Interviewer: The target is coenzyme PQQ synthesis protein D (PqqD) from Bacillota: MKKAEGYVIRKLEEEYVLIPCGERAEEMNETISLSETAGFIYINADKADSTEELAGLVAEEYDVPKSEVLEDVKAVVKTLQQKGILL

The starting binder is a nanobody: QVQLQESGGGTVQPGGSLKLSCSAAPEISGRLDWMGWFRQAPGQEREFVAGIWLRSGSTYYADSVKGRFTISRDNAMNAVYLQMNSVKAEDTAVYYCAAMQQIISPRIYVQIWYWGQGTQVTVSS

Modelled complex:
Amino acid sequence: MKKAEGYVIRKLEEEYVLIPCGERAEEMNETISLSETAGFIYINADKADSTEELAGLVAEEYDVPKSEVLEDVKAVVKTLQQKGILL
Amino acid sequence: QVQLQESGGGTVQPGGSLKLSCSAAPEISGRLDWMGWFRQAPGQEREFVAGIWLRSGSTYYADSVKGRFTISRDNAMNAVYLQMNSVKAEDTAVYYCAAMQQIISPRIYVQIWYWGQGTQVTVSS
């Protein structure tokens, strides 16, 4: 899955923050906070061609069954796509 | 584009009242879970004032404004209001509308915050 241009991600304490940059920063007054797992989903989204494949990466990283994370991964991807952060 | 629009700021006497309004753009209004107000006086950090959970109507206030300020929402849940009563000099600040959309589950959360440009409130004799 493709990431939209104009965001940078930073880890702050136990969370990730997604920050608009460049031209996008001039157009938007928003901030996005992500849990550690949601940050992993964003960071690795371009390594997967589908939400199911991405859920597989999450399951492997956190050593849990894929079925336990699939709905959460779908929800994160859907939200980031609705926001235009994932394409 | 402007996603939150504040209005109603101005000058008010101590002990007086003022009502602030904030409307959310159509592009975001159906997705919001929470709206509220923050304020920032010169040389100070931005501080929370009041918030409301849009679907439940549950409210929360900073201790400094409890009993004096009331937050409410419109029936369409695309605007919030801050009724400021018994205002004090210490209430002088730029008031920012904020809105938030979130996903929460046991393992995961995403919070998207939107901010207004601010409206000035000045309490003076």
């Amino acid at each position: 899955m493709k990431k939209a241009e104009g965001y940078v991600i930073r880890k702050l304490e136990e969370e990730y923050v997604l920050i608009p940059c460049g031209e996008r920063a001039e157009e938007m007054n928003e901030t996005i906070s992500l849990s550690e797992t949601a940050g992993f989903i964003y960071i690795n989204a371009d390594k997967a061609d589908s939400t199911e494949e991405l859920a597989g990466l999450v399951a492997e990283e956190y050593d849990v069954p894929k079925s336990e994370v699939l709905e959460d991964v779908k929800a994160v991807v859907k939200t980031l796509q609705q926001k235009g952060i994932l394409l | 584009q402007v996603q939150l629009q504040e209005s109603g700021g101005g000058t008010v006497q101590p002990g007086g009242s003022l009502k602030l309004s904030c409307s959310a753009a159509p592009e975001i209004s159906g997705r919001l879970d929470w709206m509220g107000w923050f304020r920032q006086a010169p040389g100070q950090e931005r501080e929370f004032v009041a918030g409301i959970w849009l679907r439940s109507g549950s409210t929360y206030y900073a201790d400094s404004v409890k009993g004096r300020f009331t937050i409410s929402r419109d029936n369409a849940m695309n605007a919030v209001y801050l009724q400021m009563n018994s205002v004090k000099a210490e209430d002088t600040a730029v008031y920012y509308c904020a809105a938030m959309q979130q996903i929460i589950s046991p393992r995961i959360y995403v919070q998207i915050w939107y901010w207004g440009q601010g409206t000035q409130v000045t309490v003076s004799s």

Numbering runs sequentially along each chain, without an antibody scheme. How does this design sit?

Designer: Its CDR3 loop lies along a target strand, pairing backbones with T31, S33 and S35, while binder I103, I108 and V110 rest against the target's helices. All structures and outcomes here are computed by a prediction model, so real binding may differ.

Interviewer: The first trial is Q111E. Binder Q111 pairs its backbone with target S33. Is the variant expected to keep, gain or lose binding?

Designer: Likely to lose binding, with no reliable placement on the target. Glutamate can make the same backbone bond, so its charge is the suspect, given the acidic target E15 nearby. Glutamine stays.

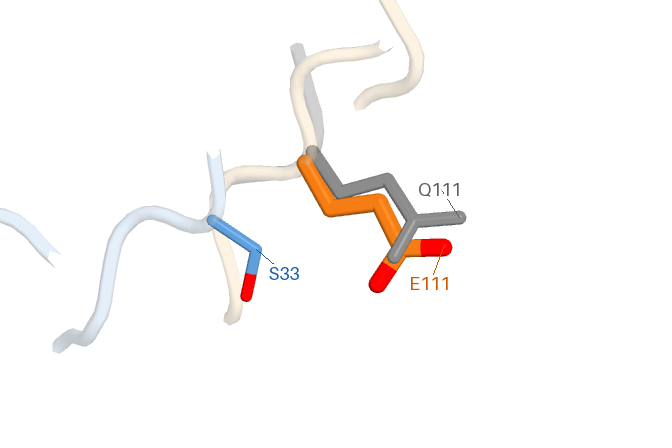
Q111E, overlaid on the earlier pose near target S33, with the old side chain gray, the new one orange and target residues blue. These views use one predicted model apiece and draw its polar contacts as dashes; the text goes by what most predictions agree on, which may be fewer bonds.

Interviewer: Binder V110 nestles against target L34 and V76. How would you rate V110Q for predicted binding?

Designer: Very harmful, most likely, so valine stays. The model cannot settle on a complex. A polar amide probably finds no hydrogen-bond partners among those greasy side chains.

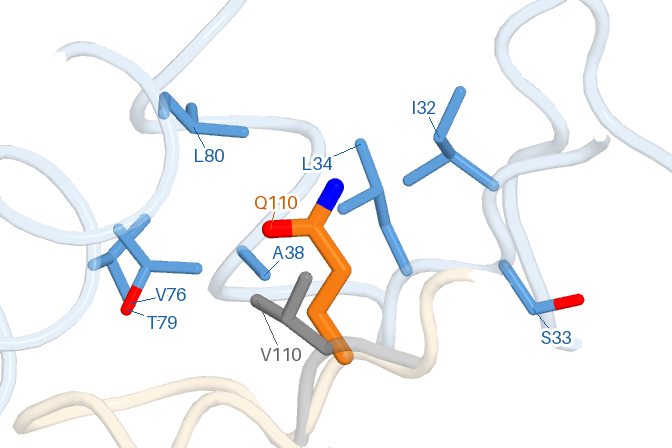
V110Q, overlaid on the earlier pose near target L34, V76 and L80.

Interviewer: True or false: V110N, at that same valine, would boost predicted affinity.

Designer: False; predicted affinity falls sharply, and it is dropped. The docking is again uncertain. A shorter amide fails too, which points to polarity more than length.

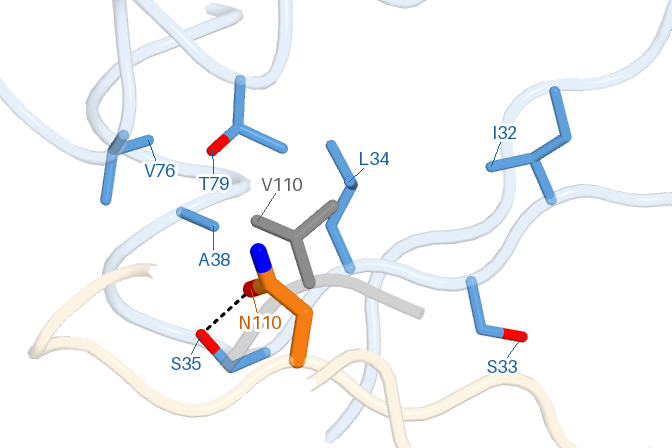
V110N beside target L34, V76 and T79.

Interviewer: Binder W113 makes a backbone hydrogen bond with target T31. What is expected of W113Y?

Designer: Likely to lose binding, so tryptophan remains. No dependable pose emerges. Tyrosine's smaller ring may cover the strand less well, though the backbone contact alone doesn't explain the loss.

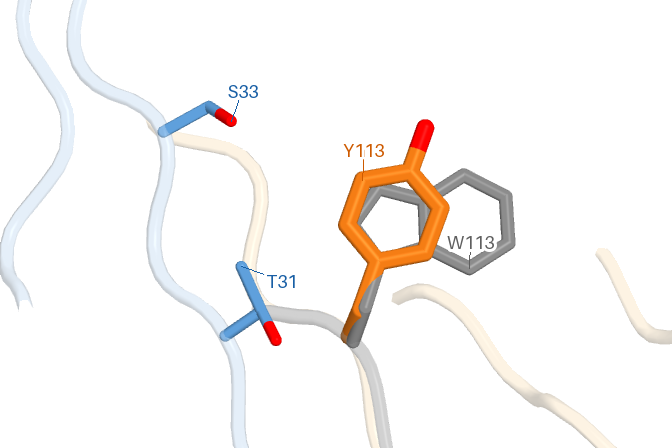
W113Y beside target T31 and S33.

Interviewer: Back to binder Q111, paired with target S33. How does Q111R rate?

Designer: Beneficial to binding, most likely, and it becomes the running best. The backbone bond holds. Elsewhere, binder W115 gains a hydrogen bond to target T31, and binder Y114 leaves target K83. I infer that positive charge suits the neighborhood of target E15, although this model shows no salt bridge there.

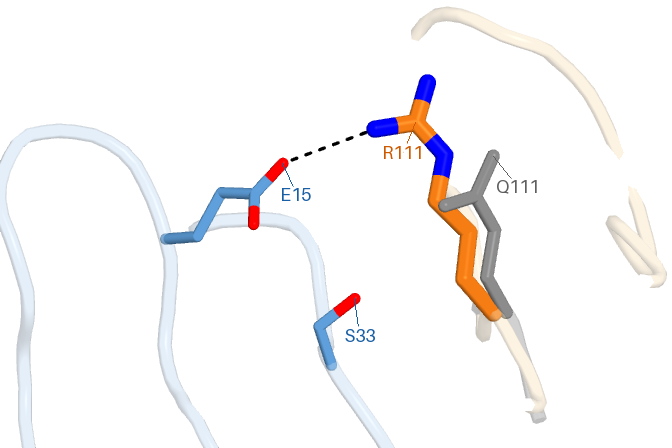
Q111R beside target E15 and S33.

Interviewer: Binder Y114 now leans on target E30. True or false: Y114R would raise predicted affinity.

Designer: True, predicted affinity goes up, and this replacement joins the running best. Arginine keeps the packing and adds a salt bridge with E30. That attraction apparently outweighs having the positive target K83 close by.

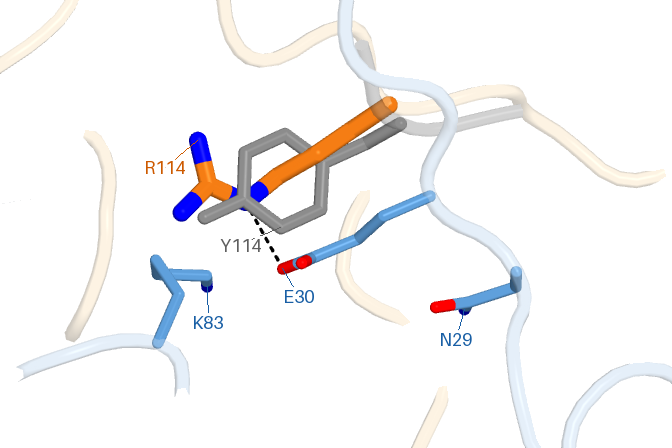
Y114R beside target N29, E30 and K83.

Interviewer: Binder Y109 hydrogen-bonds to target E15, lies against L34 and S35, and bonds to S35 through its backbone. Should Y109I keep, gain or lose binding?

Designer: Likely to lose binding, so tyrosine stays. The backbone bonds survive, but the E15 bond and the packing go. The loop also shifts: binder S105, R107 and I108 gain helix contacts while I103 and I104 lose some. Isoleucine seemingly cannot stand in for a broad ring with a polar tip.

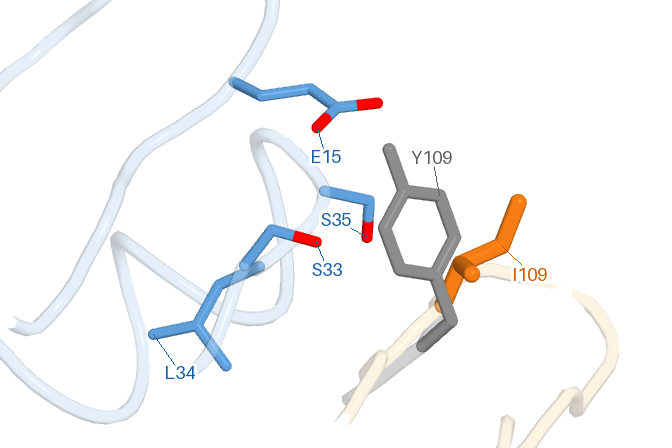
Y109I beside target E15, L34 and S35.

Interviewer: In the running best, binder W113 pairs with target T31 and also hydrogen-bonds to S33. Your rating for W113R?

Designer: Strongly harmful to binding, most likely, and it is set aside. The T31 pairing remains and binder I108 picks up target V76, but the S33 bond disappears. With tyrosine also faring poorly, the site seems to suit tryptophan's large ring and its hydrogen-bond donor.

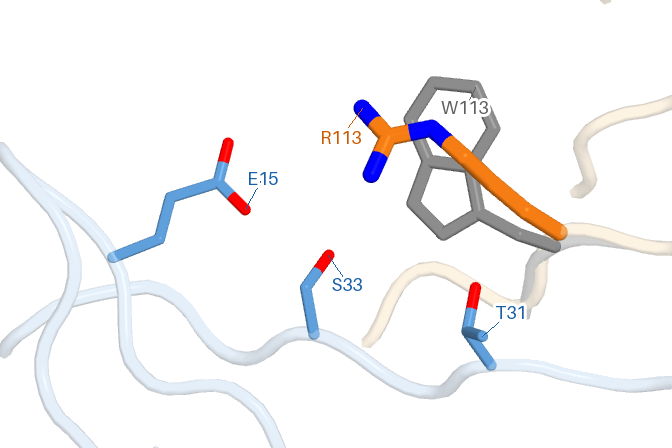
W113R beside target E15, T31 and S33.

Interviewer: Binder R111 shares a backbone bond with target S33. True or false: R111Y would improve predicted affinity.

Designer: False; predicted affinity drops steeply, so arginine stays. The model finds no convincing arrangement. Losing the positive charge may be the cause, and a rigid ring may also fit badly.

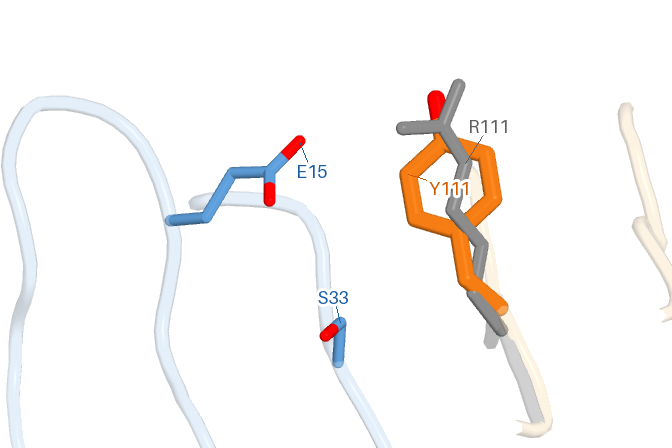
R111Y beside target E15 and S33.

Interviewer: And what is the expectation for R111E, at the same S33 partner?

Designer: Likely to lose a great deal of binding, and it is not kept. Once more the placement is unreliable. Reversing the charge presumably turns attraction to target E15 into repulsion.

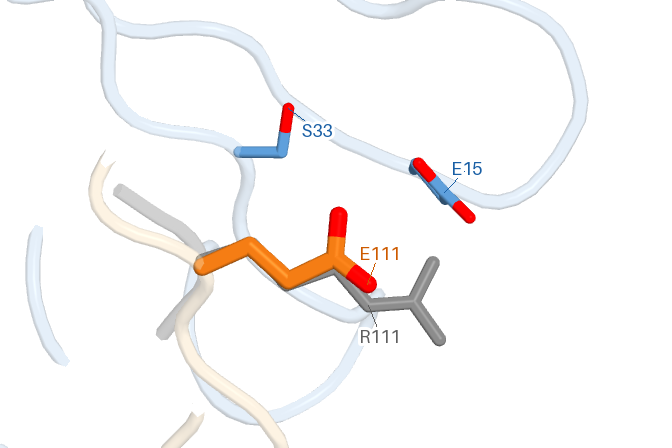
R111E beside target E15 and S33.

Interviewer: Binder R107 currently has a hydrogen bond to target S35 that involves the backbone. Rate R107A.

Designer: Neutral for binding, most likely, so the running best is unchanged. Alanine only grazes S35. Arginine's salt bridge with target E68 comes and goes between models, which suggests that this side chain contributes little.

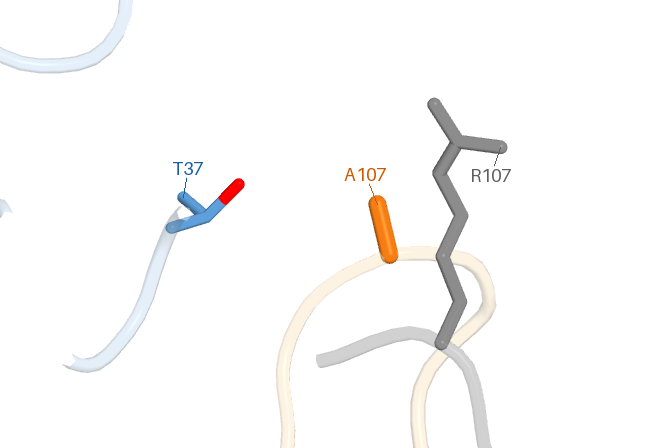
R107A beside target T37.

Interviewer: Binder R114 rests on target E30 and forms a salt bridge with it. True or false: R114K would lift predicted affinity.

Designer: False; predicted affinity stays about level, and arginine is retained. Lysine gives up the packing but keeps the salt bridge, still near target K83. The charge appears to matter more than which residue supplies it.

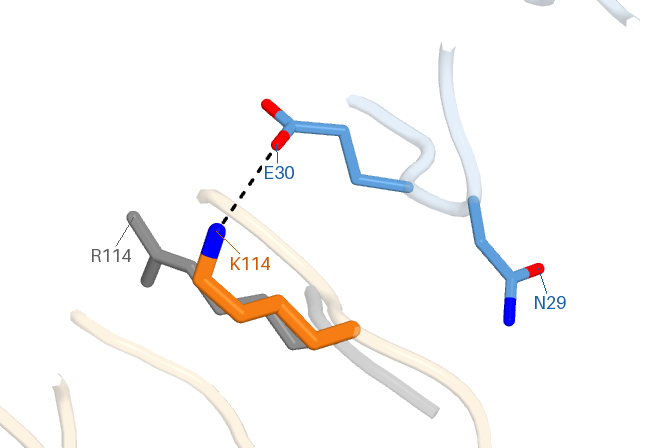
R114K beside target N29 and E30.

Interviewer: R111Q restores the original residue opposite target S33. Is binding expected to hold, rise or fall?

Designer: Likely to fall, so arginine stays. Glutamine keeps the backbone bond and also presses against S33. Binder I108 gains helix contacts while I103 and I104 lose some. The decline suggests that the charge at 111 still helps with R114 present.

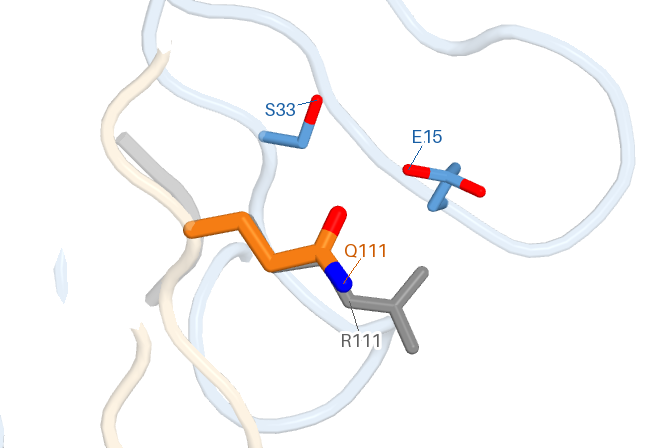
R111Q beside target E15 and S33.

Interviewer: Binder I104 sits against target A75 and V76, on a helix. How do you rate I104G?

Designer: Beneficial to binding, most likely, and it is carried into the running best. Glycine merely brushes target D72, but binder S105 gains a hydrogen bond to D72, and binder I108 now meets target A38 and V69. Less bulk or a more flexible backbone may let the loop settle, so that the neighbors more than repay the lost packing.

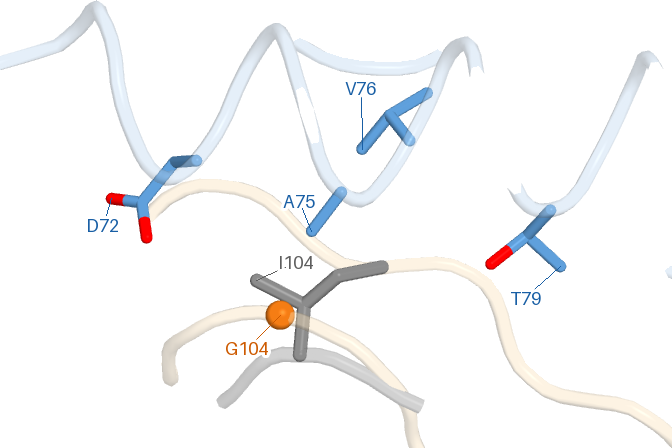
I104G beside target D72, A75, V76 and T79.

Interviewer: Binder R111 now shows a salt bridge with target E15, alongside its S33 pairing. True or false: R111F would increase predicted affinity.

Designer: False; predicted affinity goes down, and arginine remains. Phenylalanine keeps the backbone bond but loses the salt bridge, and binder V110 slips off target T79. Every alternative tried here lacks a positive charge and fares worse than arginine, which supports charge as the explanation.

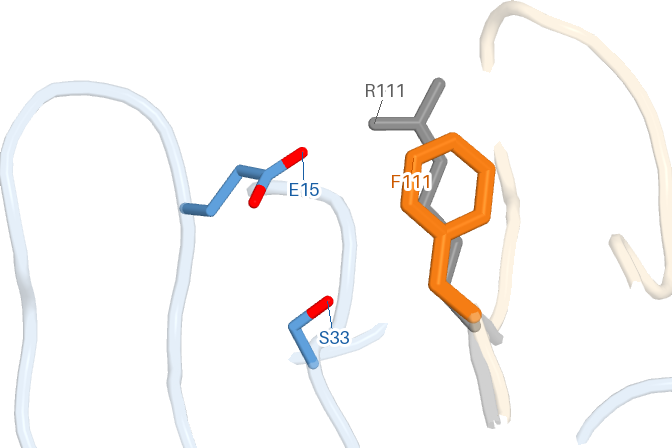
R111F beside target E15 and S33.

Interviewer: In the running best, binder V110 touches target L34, V76 and T79. Is V110L expected to keep, gain or lose binding?

Designer: Likely to keep it, with no clear advantage, so valine stays. Leucine holds those contacts and also reaches target I32 and L80. However, binder I112 loses I32, and binder W113 and W115 lose side-chain contacts with target T31. The pocket seems to accept a larger hydrophobic residue, at some cost to the neighbors.

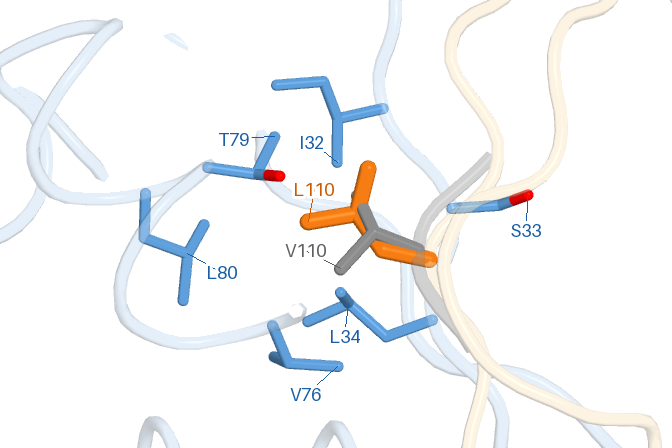
V110L beside target I32, L34, V76, T79 and L80.

Interviewer: Which design is best overall?

Designer: The one carrying I104G, Q111R and Y114R. It is predicted to bind far better than the start, with a confidently modelled interface. Its sequence is: QVQLQESGGGTVQPGGSLKLSCSAAPEISGRLDWMGWFRQAPGQEREFVAGIWLRSGSTYYADSVKGRFTISRDNAMNAVYLQMNSVKAEDTAVYYCAAMQQIGSPRIYVRIWRWGQGTQVTVSS

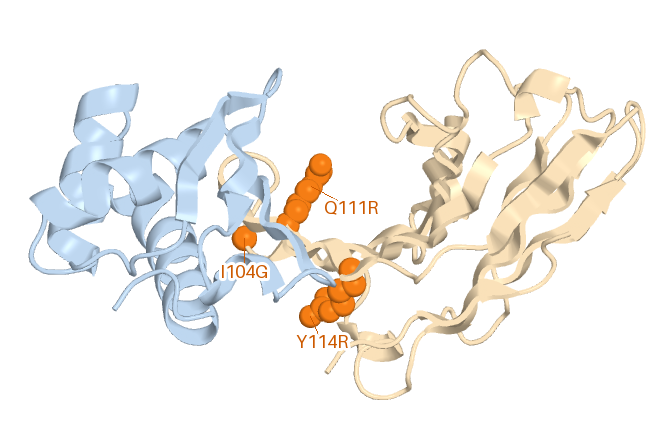
The final complex, with the target pale blue, the binder pale orange and the side chains that differ from the start as orange spheres.

Interviewer: What does this target want from a binder?

Designer: The predictions favor a CDR3 whose residues 109, 111 and 113 pair backbones with target S35, S33 and T31. Along that stretch they favor tyrosine at 109, reaching target E15, and tryptophan at 113, covering T31 and bonding to S33. Position 110 suits valine or leucine, facing target L34 and V76. Positive charge is preferred opposite the target's glutamates: arginine at 111 for E15, and arginine or lysine at 114 for E30.

On the helix side, glycine at 104 does better than isoleucine, apparently helping binder S105 and I108 make contact, while 107 tolerates alanine. Binder I108 and I112 supply hydrophobic packing, though no trial replaces them.

The predictions argue against polar amides at 110, against acidic, aromatic or neutral amide side chains at 111, and against giving up the tyrosine at 109 or the tryptophan at 113.